# An antibody Fv against an archaeal transcription factor E

The starting design, a pair of heavy and light variable domains, had no reliably predicted seat on its target, transcription factor E from a Candidatus Diapherotrites archaeon. Every structure and effect on binding here was a prediction model's estimate, not a measurement.

Target: MAKKSLISLKIVRDYLYRLGGEDAVKLVEIVLKKKQATDEEINKKLKHLRITEVRALLNRLHFYGITYYSKKKDMRSGWYSYTWKIRSNRIAELILAECNEKINKLKEKLEVEADRDLFICNNKCDLVPFEIAAEYRFRCPICGGAMNIMDSKTRSQEIKKELKKMEKEVEILKKISQNLGQS

Starting design: VH: QVQLVQSGAEVKKPGASVKVSCKASGYTFLRTLIHWVRQAPGQGLEWMGTIAPELGITNYAQKFQGRVSMTRDTSTSTVYMELSSLRYEDTAVYYCARDLPYFSGSGFLSSFNSMDYWGQGTLVTVSS VL: QSVLTQPASVSGSPGQSITISCTGTSSDVGDYDYLSWYQQHPGKAPKLMIYEVSKRPSGVSSRFSGSKSGNTASLTISGLQAEDEADYYCFSYLNAENQVFGGGTKLTVL

A model of the two together, with the target as the first chain:
Amino acid sequence: MAKKSLISLKIVRDYLYRLGGEDAVKLVEIVLKKKQATDEEINKKLKHLRITEVRALLNRLHFYGITYYSKKKDMRSGWYSYTWKIRSNRIAELILAECNEKINKLKEKLEVEADRDLFICNNKCDLVPFEIAAEYRFRCPICGGAMNIMDSKTRSQEIKKELKKMEKEVEILKKISQNLGQS
Amino acid sequence: QVQLVQSGAEVKKPGASVKVSCKASGYTFLRTLIHWVRQAPGQGLEWMGTIAPELGITNYAQKFQGRVSMTRDTSTSTVYMELSSLRYEDTAVYYCARDLPYFSGSGFLSSFNSMDYWGQGTLVTVSS
Amino acid sequence: QSVLTQPASVSGSPGQSITISCTGTSSDVGDYDYLSWYQQHPGKAPKLMIYEVSKRPSGVSSRFSGSKSGNTASLTISGLQAEDEADYYCFSYLNAENQVFGGGTKLTVL
């Protein structure tokens, strides 16, 4: 019975896409399927890339700690060869850290905005507390429009909705990440 | 037009810290890496470390581990290099440099092998 | 730690060709196509002249070329001109924590 893989998750594929495009997603899939691979073996599966482009992707992902290698000295030639692997738990770690940072920022917004009467113009140029809006005589200094009290209920509901979505994604990722620890 | 503009020259005493800034413009700041390289008077170039601005991930040359800290502010497209416990031999010009961008079929990437645009350099003088 | 060795100086007359070498271990030069060359005039930031051993960025004169053989990379400047007088550095990316410049070569145009 096959375990659900990390690379099948959209959040993971989207993250890798941001780091190195579709080719980074495919590279990670190739190495995970083979369990380990040389740059030449990867290039056989990514024929549209030059070998130097495969190496650049491997090194970029290595910078993030996603790829790692072992090297062996070939006793006949005296040269080193490199075999690459994926650190799947590092991928999960990076994504969880980013998600948690975003979640914390949204929670701070809820606290700050819930404690204040905030004002905004129809063009949504700036969101300011009552004291600042009063200094502007309730006219936006950017667009000149009237500044009215913000609908804090609707805004809080939008933030809470986004929080629930992100927290659900985090829980899915944590479950799969725990299974990686058993392997 | 790609530009890397660094903060001005600094004079520091031994044991102090210095923080040099490098503001990037004219390209997609978050998708390329930024290197820090220094050059002591009359000496060669020395790589100090690299920062990936999107994630704030850094890798430092072993020589500077424990003394260097590289950070960024994504809202101002600025990277920073802070060197602590300054010594006389840390007197140098400090450069930031953009890693040469390279395009895969899916987008813009750093190449990890060269530096195409450099800041103007920041002289840091350590003297008593 | 890996070291890239360059001659301390080279010289040539106007119109001639000169070659600057950069020699390292197999992991520095021979195994990777991640070697670049920089030109630096006094008081100025370095300028990228060659990347990936032999590729020339836009705006760099075709008089500059790069190659490698075994553990040695070479920068060749043909049709030497007075403005080519500068310091030249090779650079290699080995991994995230090990990126290294050569010691530099002073080019004198006689």

Numbering runs sequentially along each chain, and binder residues are marked heavy or light. Each round altered the working design, the best one up to that point.

## The heavy and light loops

In round 1, heavy S106→D + heavy F112→V was what I'd call a predicted loser for binding. Both changes lay in heavy CDR3, but neither version had a dependable pose, so contacts could not explain the result. The starting design stayed.

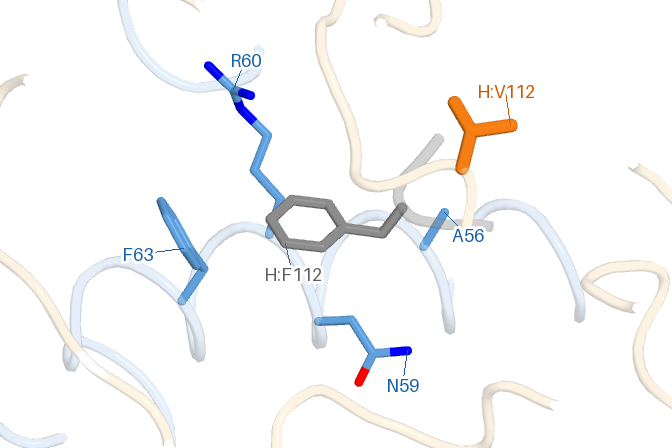
Heavy F112→V with target A56, N59, R60 and F63, showing the old side chain in gray, the new in orange and the target's residues in blue. Throughout, dashed lines are the polar contacts of just the one model drawn; the text goes by what most predictions agree on, which may be fewer bonds.

Round 2, heavy Y102→F + light S26→A, weakened predicted affinity. Each change removed a hydroxyl, from heavy CDR3 and light CDR1 respectively. Again there was no trustworthy pose to interpret, and neither was kept.

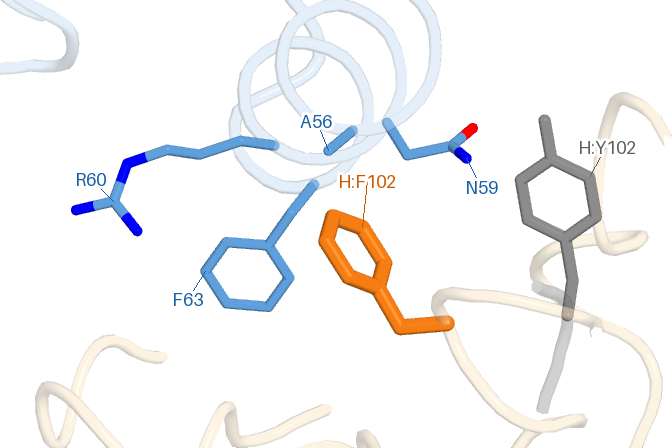
Heavy Y102→F with target A56, N59, R60 and F63, the old binder laid onto the new pose.

With round 3's heavy L33→D + heavy T58→S + heavy S104→F + light Y34→L, the binder was expected to outbind the working design by far. A credible pose emerged. Heavy D33, in CDR1, formed a salt bridge with target R60, while heavy S58, in CDR2, grazed target F63. Heavy F104 rested on target E53 and A56, and light L34 on target R55 and A56. A charge pair beside two nonpolar contacts plausibly anchored the Fv on this helix, though no single change could claim the credit. All four were carried forward.

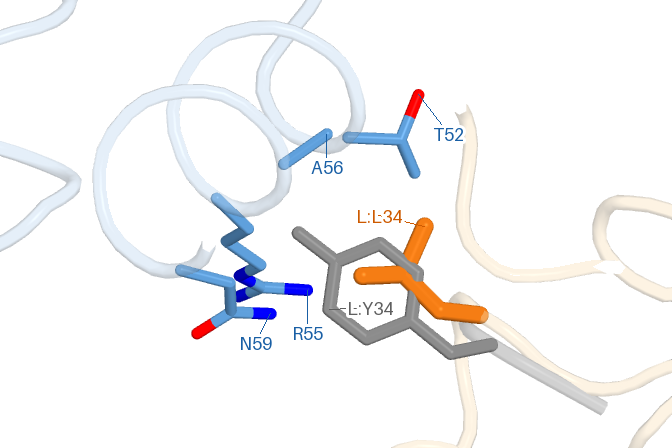
Light Y34→L with target T52, R55, A56 and N59.

## Heavy CDR2 and CDR3

In round 4, heavy S58→T + heavy F104→S seemed to leave predicted affinity much lower. Undoing half of the previous round erased the dependable pose, so heavy D33 and light L34 were not sufficient. The ring covering target E53 and A56 was probably a greater loss than the serine's faint touch on target F63. Both reversions were discarded.

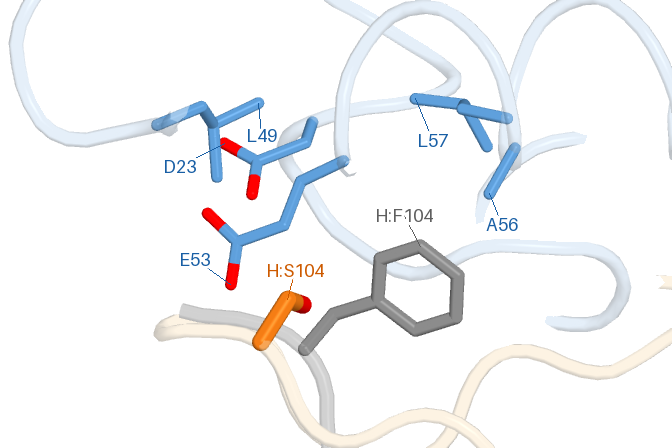
Heavy F104→S with target D23, L49, E53, A56 and L57.

For round 5, modelling placed heavy F108→T far below the working design. The phenylalanine had lain across target R18, L19, G20 and G21, whereas threonine held no lasting contact. The pose moved, and although heavy L55 reached target Y15, hydrogen bonds from heavy Y102 to target E53 and from heavy S110 to target R60 disappeared. A broad ring presumably suited the exposed backbone around those glycines better than a short polar side chain. Heavy F108 stayed.

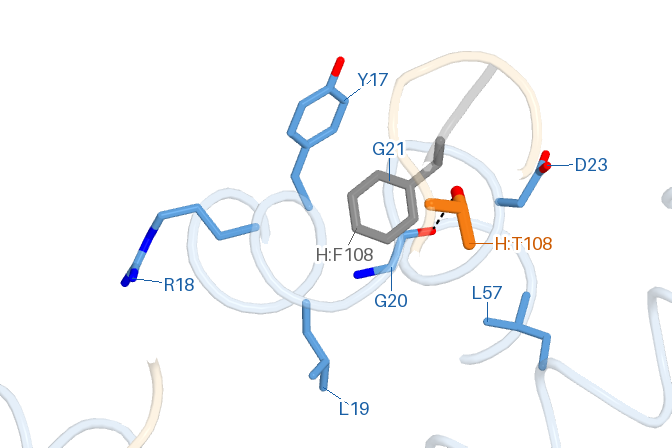
Heavy F108→T with target Y17, R18, L19, G20, G21, D23 and L57.

## The target surface from R50 to Y69

In round 6, light Y93→H was predicted to make a better binder. In light CDR3, tyrosine had leaned on target N59 and hydrogen-bonded to its backbone; histidine only brushed it. That local loss did not explain the gain, but the Fv also moved. Heavy D33 and the heavy A52 backbone gained hydrogen bonds to target Y64, and framework residue heavy W47 met target F63, while some other contacts lapsed, including heavy R31's bond to the target R18 backbone. The new seating may have been the benefit. The histidine joined the working design.

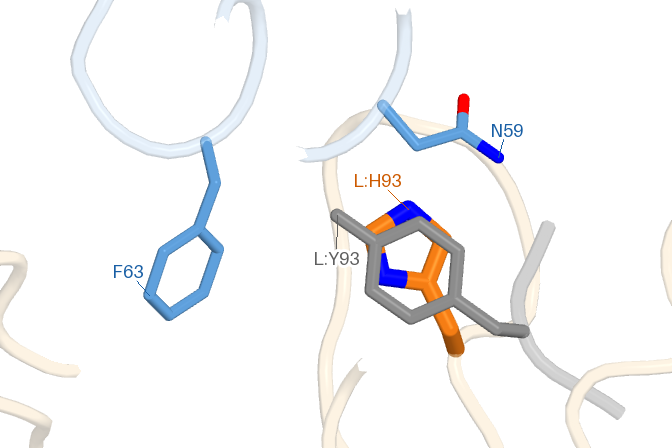
Light Y93→H with target N59 and F63.

I'd call round 7's heavy I57→E + heavy S110→F a large predicted loss for binding. Isoleucine had sat against target Y64, and serine had just reached target R60; afterwards no reliable pose remained. Either a charge against the aromatic ring or extra bulk beside the arginine could have been responsible. Both were dropped.

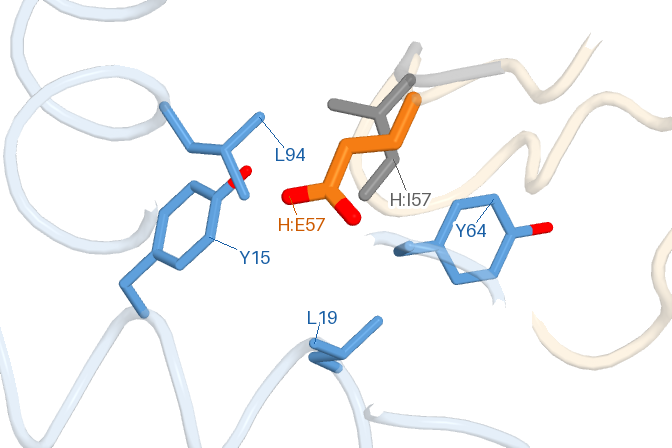
Heavy I57→E with target Y15, L19, Y64 and L94, the variant laid onto the earlier design's pose.

Round 8, heavy D33→V + light A96→P, sharply weakened predicted affinity. The model could no longer place the Fv with confidence. Valine could replace neither the aspartate's salt bridge to target R60 nor its hydrogen bond to target Y64. Light A96 had nestled against target H62 and Y69, with a backbone hydrogen bond to H62 that proline, rigid and lacking an amide hydrogen, may have disrupted. Neither change was kept.

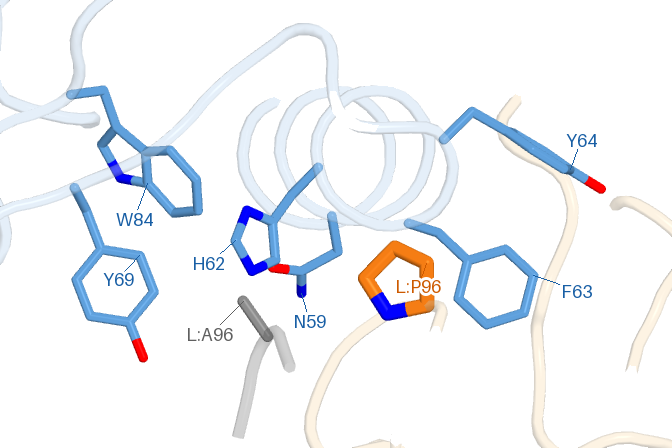
Light A96→P with target N59, H62, F63, Y64, Y69 and W84, the variant laid onto the earlier design's pose.

With heavy Y102→K in round 9, the binder was expected to fall well short of the working design. Tyrosine had hydrogen-bonded to target R50 and lain against target E53. Lysine lost both contacts and put a positive charge near the arginine, a likely repulsion that a new bond from the heavy S106 backbone to target D23 did not offset. The tyrosine remained.

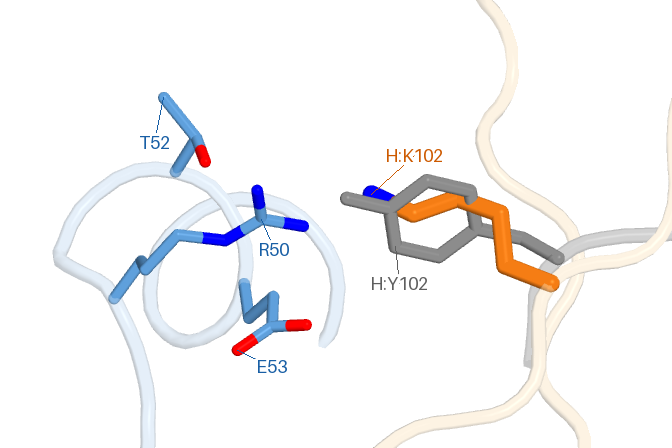
Heavy Y102→K with target R50, T52 and E53.

## The heavy CDR2 and light-chain faces

In round 10, heavy A52→L + light L34→W appeared to raise predicted affinity. Heavy L52 kept alanine's packing and backbone bond with target Y64 and also reached target L19. Light L34 had by then only skimmed target N59, whereas tryptophan covered target R55, A56 and N59. Heavy E54 gained a salt bridge to target R18, although heavy L109 left target L57. Both larger side chains probably filled spare room, and both were retained.

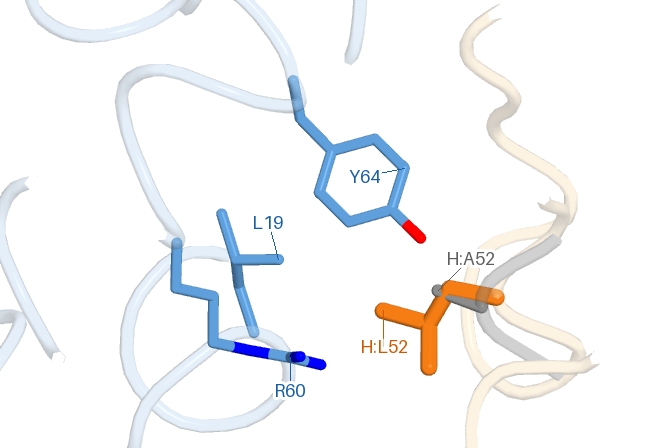
Heavy A52→L with target L19, R60 and Y64.

For round 11, modelling put heavy L52→P + heavy L55→G + heavy L109→H + heavy F112→W far beneath the working design. The two CDR2 leucines had together covered target Y15, R18, L19 and Y64. Heavy L109 had touched target G20 and R60, and heavy F112 target N59, R60 and F63. With so much nonpolar packing disturbed, no convincing pose survived and no culprit could be singled out. The set was rejected.

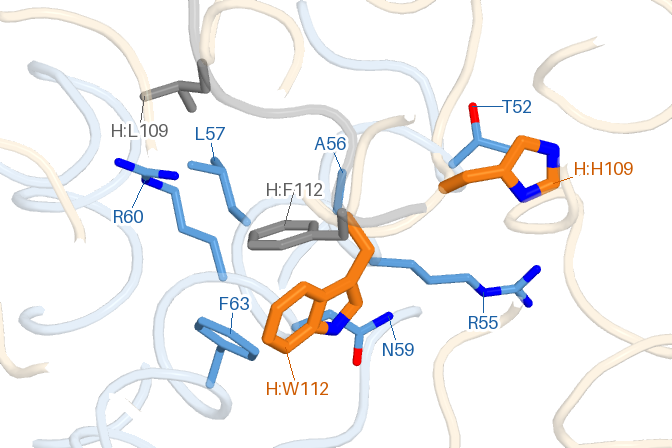
Heavy F112→W + heavy L109→H with target T52, R55, A56, L57, N59, R60 and F63, the variant laid onto the earlier design's pose.

In round 12, heavy F104→L + light Y32→K was predicted to make a much poorer binder. Leucine only grazed target G20, E53 and L57, where phenylalanine had pressed on the latter two. Light Y32 had lain against target R55, but lysine ended up loosely beside target H62 and Y69. The Fv shifted, gaining some contacts but losing heavy W47 on target F63 and heavy E54's bridge to target R18. Flat rings seemed to suit this helix better, and both stayed.

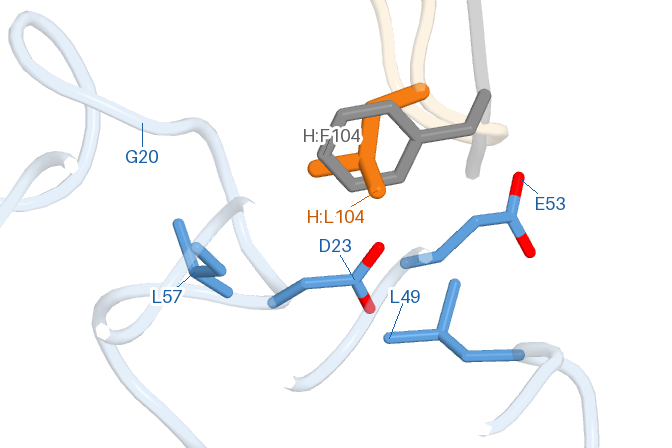
Heavy F104→L with target G20, D23, L49, E53 and L57.

I'd call round 13's light H93→Y + light Q99→L a predicted winner for binding. Histidine had come to rest on target F63; tyrosine kept that contact, added target N59 and hydrogen-bonded to target H62. Leucine, like glutamine, met target F63, but with a greasier surface. Light S27 and D28 also engaged target strand residues W79, Y80 and Y82, while a few heavy-chain contacts faded. Since histidine had prevailed in round 6, the preference at light 93 may have depended on the pose, or leucine may have supplied the gain. Both changes were adopted.

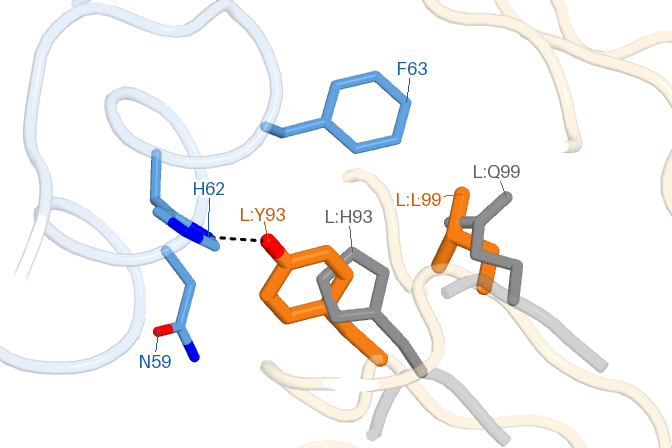
Light H93→Y + light Q99→L with target N59, H62 and F63.

Round 14, heavy T50→L + heavy L55→R + heavy I57→R + heavy F103→V, greatly weakened predicted affinity and left no dependable pose. Heavy T50 had contacted target F63, and heavy F103 had scarcely reached target E53. The arginines replaced nonpolar residues lying on target Y15, R18, L19 and Y64, and positive charge on that largely hydrophobic patch, near R18, was a plausible cause. None was kept.

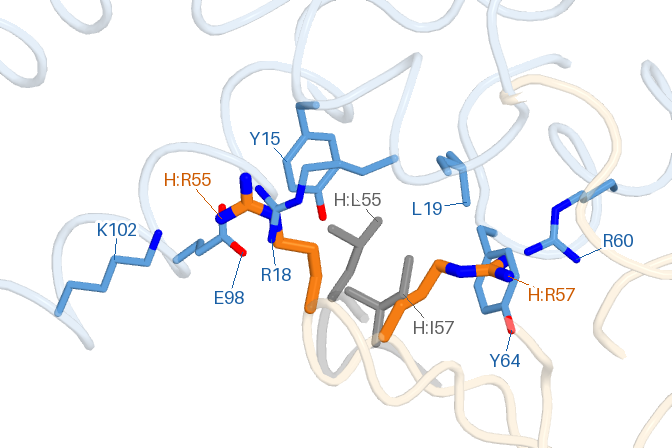
Heavy I57→R + heavy L55→R with target Y15, R18, L19, R60, Y64, E98 and K102, the variant laid onto the earlier design's pose.

With round 15's heavy D33→Y + heavy L52→D, the binder was expected to trail the working design badly. Tyrosine hydrogen-bonded to target R60 and Y64 and touched target F63, but gave up the salt bridge. Aspartate at heavy 52 traded packing on target L19 for a hydrogen bond and packing with target Y64. The pose slid, breaking heavy E54's bridge to target R18 and heavy W47's contact with target F63. The added bonds apparently could not make up for these losses, and the pair was discarded.

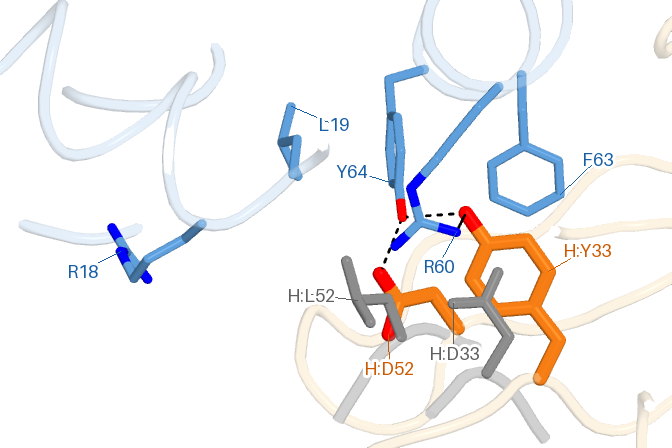
Heavy D33→Y + heavy L52→D with target R18, L19, R60, F63 and Y64.

## The whole interface

The best design came from round 13, with a confidently modelled interface and far better predicted binding than the start. It carried heavy L33→D + heavy A52→L + heavy T58→S + heavy S104→F + light Y34→W + light Q99→L.

Final design: VH: QVQLVQSGAEVKKPGASVKVSCKASGYTFLRTDIHWVRQAPGQGLEWMGTILPELGISNYAQKFQGRVSMTRDTSTSTVYMELSSLRYEDTAVYYCARDLPYFFGSGFLSSFNSMDYWGQGTLVTVSS VL: QSVLTQPASVSGSPGQSITISCTGTSSDVGDYDWLSWYQQHPGKAPKLMIYEVSKRPSGVSSRFSGSKSGNTASLTISGLQAEDEADYYCFSYLNAENLVFGGGTKLTVL

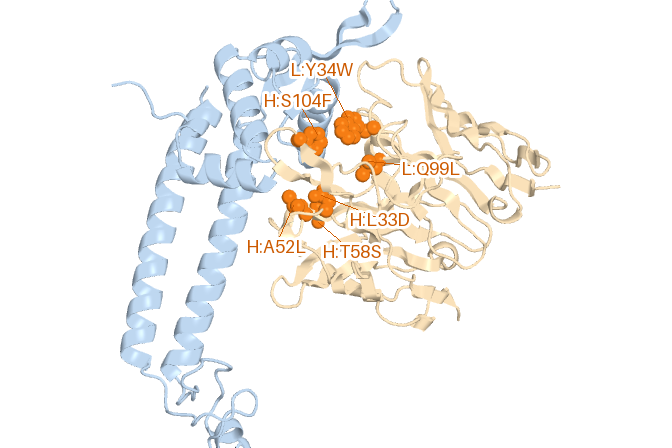
The whole final complex, with the target pale blue, the binder pale orange and side chains that differ from the start as orange spheres.

The predictions favored acidic partners for the target's arginines: heavy D33 for R60, heavy E54 for R18, light D33 for R55 and light E52 for R50. They favored aromatic rings along the helix from target T52 to F63, supplied by heavy F104, heavy F112 and light W34, with heavy W47, light Y93 and light L99 also gathered around F63. Aliphatic heavy L52, L55 and I57 suited the patch formed by target Y15, L19 and Y64, while light CDR1 lay along target W79 to Y82.

The clearest things to avoid, each tested alone, were a positive charge at heavy 102 beside target R50 and a small polar replacement for heavy F108, although that ring made no notable contact in the final model. Combined changes also argued against removing the heavy D33 charge, shrinking heavy F104, or putting charges on the nonpolar face of heavy CDR2.